Student: How does this 65-residue minibinder sit on its target, the 16S rRNA methyltransferase RsmD from Actinomycetota?

Target: MRVIAGTARGRRLAAPPGRDTRPTSDRVREALFSSIAAAVPGAAVCDLFAGSGALGIEALSRGAARATFVERDAGAVAAIRQNLRRTEVDDAGQVVHAEAAGFCRHPVGGPFDLLLCDPPYAVDSMVVGRLFEALRQAGGLAAGALVVVERDRRGPDPAADLPSFLAEDRRRSYGDTMLIYLHADEAMTT

Starting design: PDPFREIRDAYLAWRARMAREGGSEELLARTREAVQKALHALRKYGPDGPETKRRRREFEELIRQ

Co-folded model of the target and the binder:
Amino acid sequence: MRVIAGTARGRRLAAPPGRDTRPTSDRVREALFSSIAAAVPGAAVCDLFAGSGALGIEALSRGAARATFVERDAGAVAAIRQNLRRTEVDDAGQVVHAEAAGFCRHPVGGPFDLLLCDPPYAVDSMVVGRLFEALRQAGGLAAGALVVVERDRRGPDPAADLPSFLAEDRRRSYGDTMLIYLHADEAMTT
Amino acid sequence: PDPFREIRDAYLAWRARMAREGGSEELLARTREAVQKALHALRKYGPDGPETKRRRREFEELIRQ
């Protein structure tokens, strides 16, 4: 896995330890960042289920101001820190070793302009929706924040479980992966 | 004020204007590259570094169009 574009383009990213780690493919990551290219420069980014940190690091490479990486697994946290060093963006990355729910109730590093969310498929979309609502209530989302959710295309449609303050702009499929692009309602100001 | 936020806000305001006026894809791409370079220099060298000042001027010249 490599950084696709920006200042760290071509740098290798280590995977977290574990046999069943499913990284977002380079193809899916390229499509995601092509779709949100205008939103990335100068953004405060949250990579909520960070894994290797590939999404947040790609954002930093493409000009995000800072990124917060939320990850509960110690091995994945170690991989994120290694990858931040490998890509020389460690001064812009903040790693939060925590459960997503605890982070969303008491966020640090926000408010976020861009929320990148690739939860394990076993995490129910209703849980994801509650995380977004908690983050909004804690003041963690900037006005007009862009939210990108990655889910299993073959699974249930998450739309009914996502909070009403998020308006869906579009969705795209790549193999078994679905990317859903949403924005926070502009009336949702501090 | 946060200089990252200042540069981002100028860029987003310019993008909104280009959406209304129909800016060319070439100009959109050039300006996105310029803002990325300015933000990279700002991170690496700080707000007062010569490279940061040069890259900010280049970006600002593009958005003045």

Tutor: All structures and outcomes here are computed, with no experiment to confirm them. On binder helix 1, R8 hydrogen-bonds to the backbone of target A39 and P41, R5 and R8 form salt bridges with target D113, and F4 and Y11 rest on target A65 and P41, respectively. On helix 2, V35 and L39 also meet target P41, while Q36 and R43 hydrogen-bond to the target backbone at R62 and A64.

Student: What does the first round's binder mutation, Q36E, do?

Tutor: It is expected to give a much weaker binder, so Q36 stays. Glutamine lies against target R62 and bonds to its backbone, whereas the glutamate variant has no reliable pose. Burying a negative charge near backbone oxygens may be costly.

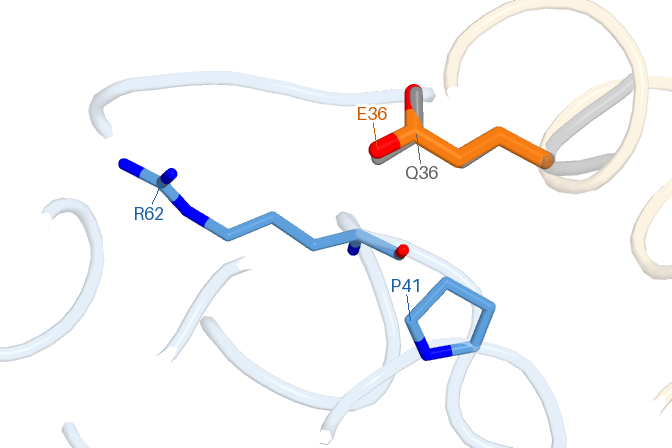
Q36E overlaid on the earlier pose, with the old side chain gray, the new one orange, and target P41 and R62 blue. Throughout, dashed lines are the polar contacts of just the one model drawn; the discussion ignores those that don't recur across predictions.

Student: What about L39I, on the same helix?

Tutor: A much stronger binder is expected, making this the best design so far. Leucine touches target P41 and G42; isoleucine touches G42 and G63. Glycines leave the backbone exposed, and a side chain that branches earlier may fit that surface more closely. Elsewhere, binder R15 gains contact with target A38 and binder R43 with A65. Binder R32 leaves target A37, and binder R5 is no longer near the like-charged target R66.

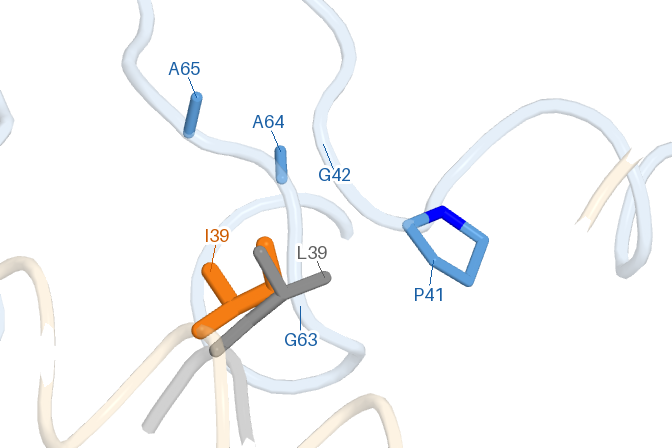
L39I beside target P41, G42, G63, A64 and A65.

Student: With I39 carried forward, how does F4W fare?

Tutor: The variant is expected to be a weaker binder, and F4 remains. Either ring on helix 1 rests against target A65, so the contacts leave the drop unexplained.

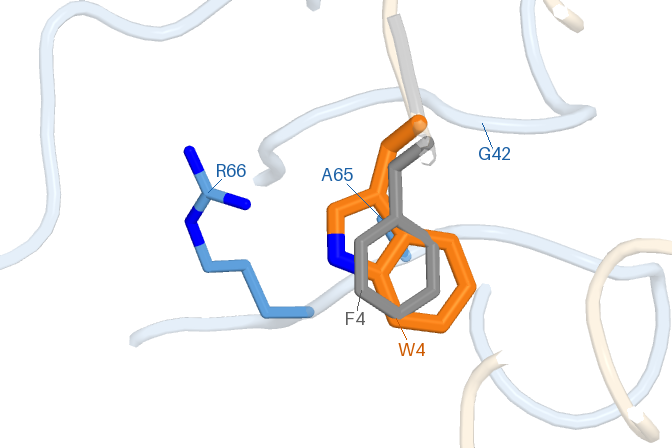
F4W near target G42, A65 and R66.

Student: And R5N, next door?

Tutor: Expect a far weaker binder, so R5 is kept. Arginine pairs with target D113, but with asparagine the binder cannot be placed with confidence. A short, neutral side chain cannot replace that salt bridge, which probably helps hold helix 1 in position.

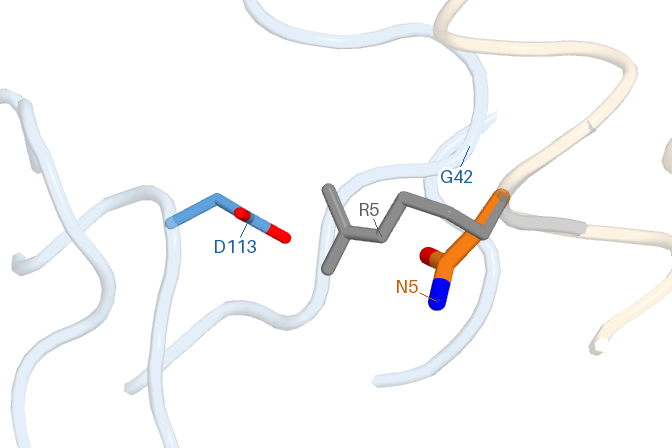
R5N superimposed on the earlier pose, with target G42 and D113.

Student: What happens with L12R?

Tutor: Predicted binding is about the same, and the mutation is not adopted. Both residues only graze target A38 from helix 1. Binder R8 loses its hydrogen bond to target P41, with no evident net cost.

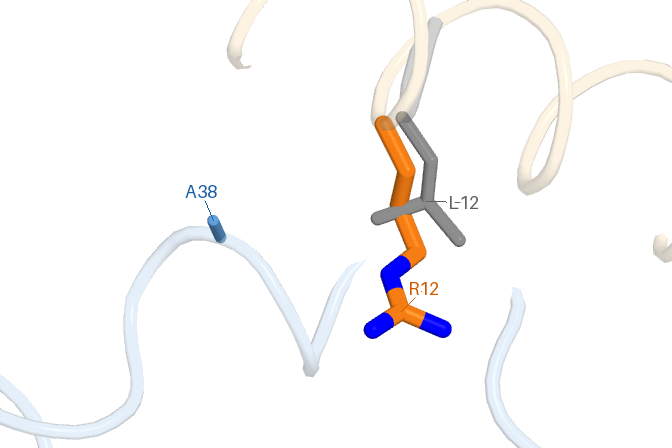
L12R beside target A38.

Student: How does Q36V compare with the best design so far?

Tutor: It is expected to be a stronger binder, so V36 joins I39. Valine gives up the hydrogen bond to target R62 but nestles against P41, R62 and G63. Compact nonpolar packing appears to be worth more here than the polar contact.

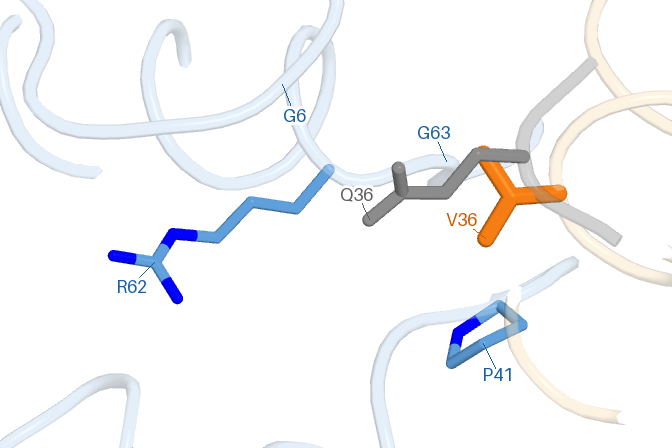
Q36V among target G6, P41, R62 and G63.

Student: What about L62A, on binder helix 3?

Tutor: That round yields an expected tie, and L62 stays. Neither leucine nor alanine makes lasting contact with the target, which fits a position outside the interface.

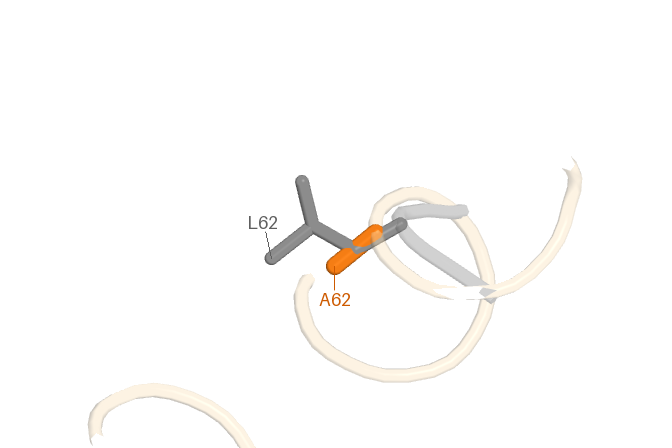
L62A, with no target residue close enough to draw.

Student: Back on helix 2, what does R43M do?

Tutor: The result is expected to be a much weaker binder and is set aside. In the best design so far, R43 hydrogen-bonds to the backbone of target L60 and A64 and lies against A65 and A92. The methionine variant has no dependable pose. Methionine is long but cannot donate those bonds, suggesting that packing alone is insufficient.

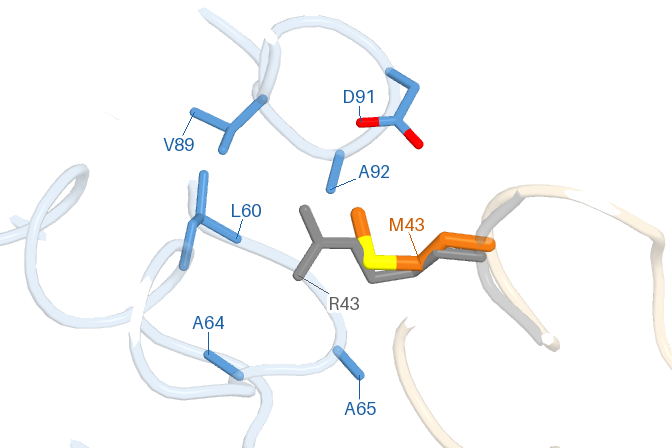
R43M overlaid on the earlier pose, near target L60, A64, A65 and A92.

Student: And R8Q, on helix 1?

Tutor: A far weaker binder is predicted, so R8 stays. Arginine bonds to the backbone of target A39 and P41, contacts G42 and A43, and pairs with D113. Glutamine retains only the G42 contact, probably for lack of reach and charge. Binder R15 settles against target A38 without making up the loss.

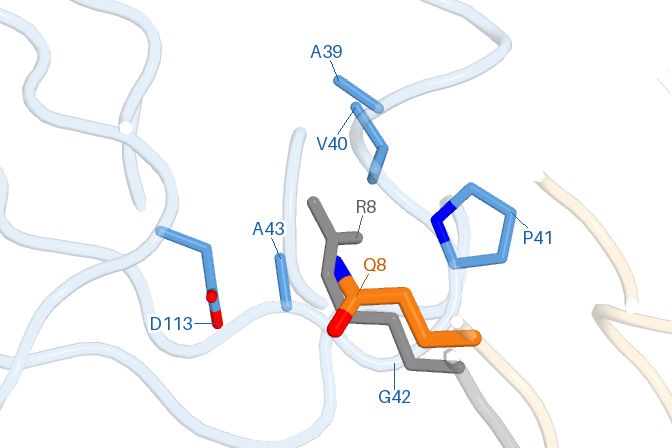
R8Q with target A39, P41, G42, A43 and D113.

Student: What does R8H do at that position?

Tutor: It is expected to be a weaker binder and is dropped, though it costs less than glutamine. Histidine keeps the bond to target P41 and touches A39, G42, A43 and D113, which may soften the loss of the salt bridge and the A39 bond. Meanwhile, binder L12 and R15 gain contact with target A38, and binder V36 loses target G63.

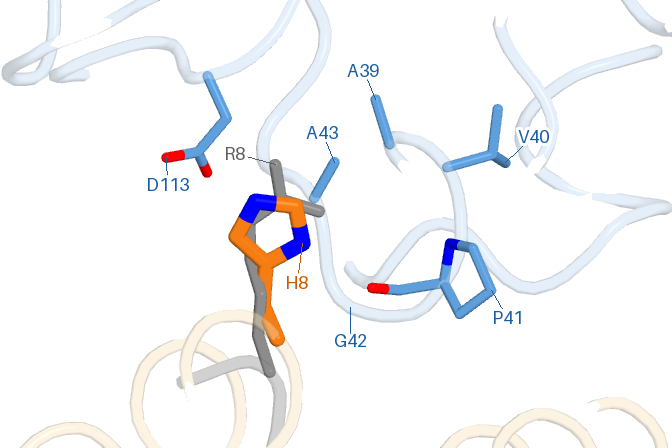
R8H with target A39, P41, G42, A43 and D113.

Student: How about R15K, farther along the helix?

Tutor: The expectation is a weaker binder, so R15 is retained. Both side chains are positive and only brush target A38, so the contacts offer no clear reason.

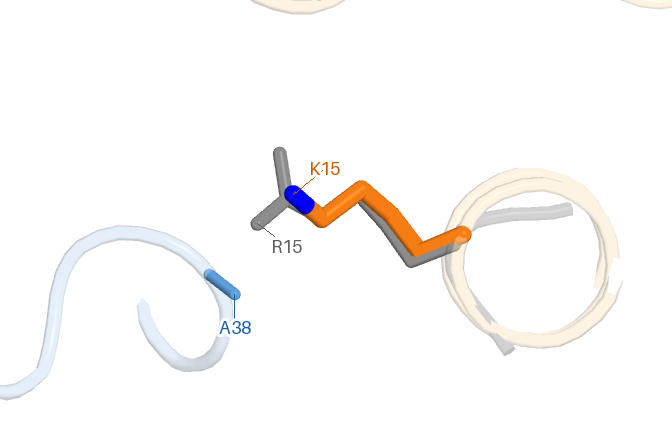
R15K near target A38.

Student: What comes of R43F?

Tutor: It is expected to make a much weaker binder, leaving R43 in place. No trustworthy pose emerges. Like methionine, phenylalanine cannot reproduce arginine's hydrogen bonds to target L60 and A64, so both rounds point to a need for a long hydrogen-bond donor.

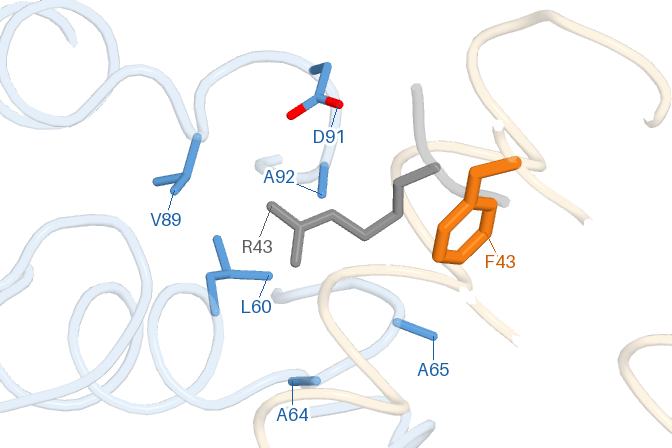
R43F superimposed on the earlier pose, near target L60, A64, A65 and A92.

Student: And R32H, on helix 2?

Tutor: This is expected to be a stronger binder and becomes the best design so far. By now R32 has no steady partner on the target, while histidine lightly touches A37 and P41. A shorter, mostly neutral residue may suit this nonpolar edge, though such faint contacts explain little.

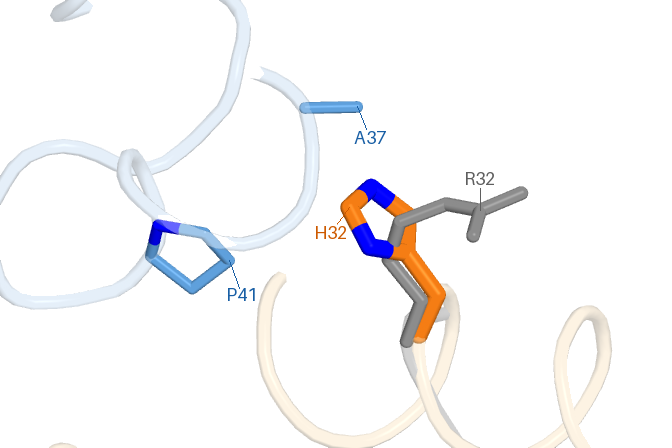
R32H beside target A37 and P41.

Student: With H32 included, what does V36W do?

Tutor: It gives what is expected to be a weaker binder, so V36 stays. Valine sits against target P41 and R62, whereas tryptophan meets T7 instead. The large ring probably does not fit where valine does, so size seems to matter alongside nonpolar character.

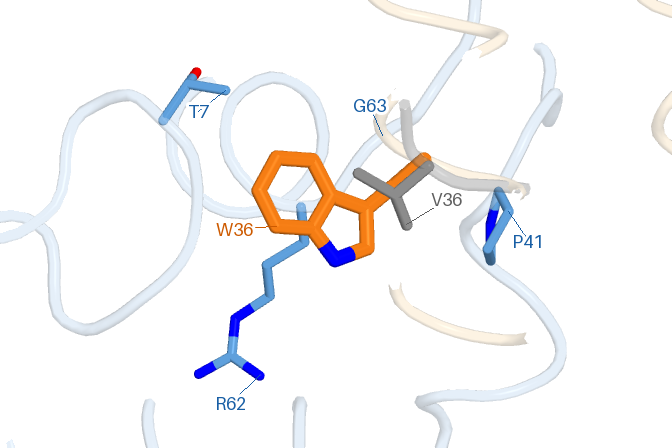
V36W among target T7, P41, R62 and G63.

Student: How does Y11F fare, on helix 1?

Tutor: It is expected to bind about equally well, and Y11 is kept. Both rings lie against target A38 and P41, suggesting that the hydroxyl adds little. Binder H32 also makes fuller contact with target A37, without a clear benefit.

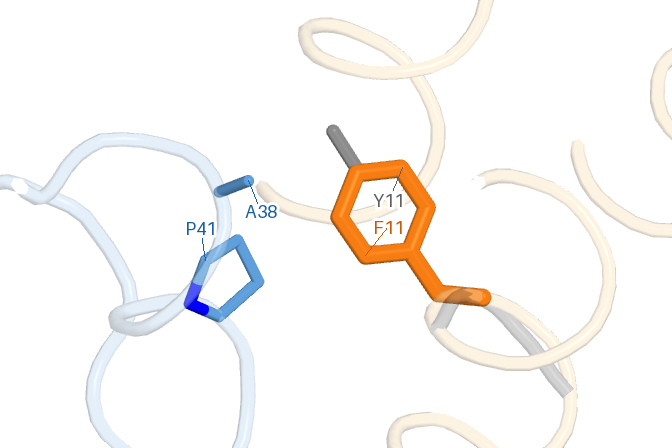
Y11F beside target A38 and P41.

Student: Which design comes out best overall?

Tutor: The one carrying R32H/Q36V/L39I, which is expected to be a much stronger binder than the start and has a confidently predicted interface.

Final design: PDPFREIRDAYLAWRARMAREGGSEELLARTHEAVVKAIHALRKYGPDGPETKRRRREFEELIRQ

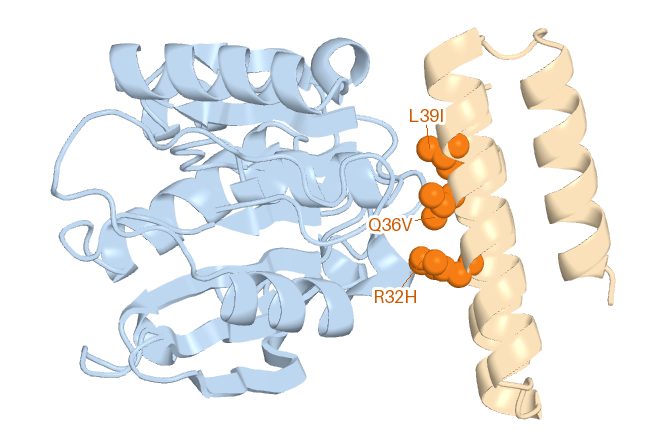
The final complex, with the target pale blue, the binder pale orange, and the R32H/Q36V/L39I side chains as orange spheres.

Student: So what does this target want from a binder?

Tutor: The predictions favor arginines that reach exposed backbone or an acidic side chain: binder R8 for target A39, P41 and D113, R5 for D113, and R43 for L60 and A64. They also favor compact, branched nonpolar residues at binder positions 36 and 39, against the target's loops around G42 and G63. Around that core, they favor phenylalanine at binder position 4, tyrosine or phenylalanine at 11, arginine at 15 and histidine at 32. They argue against shortening R5 or R8, making position 43 nonpolar, placing glutamate at 36, or introducing tryptophan at 4 or 36.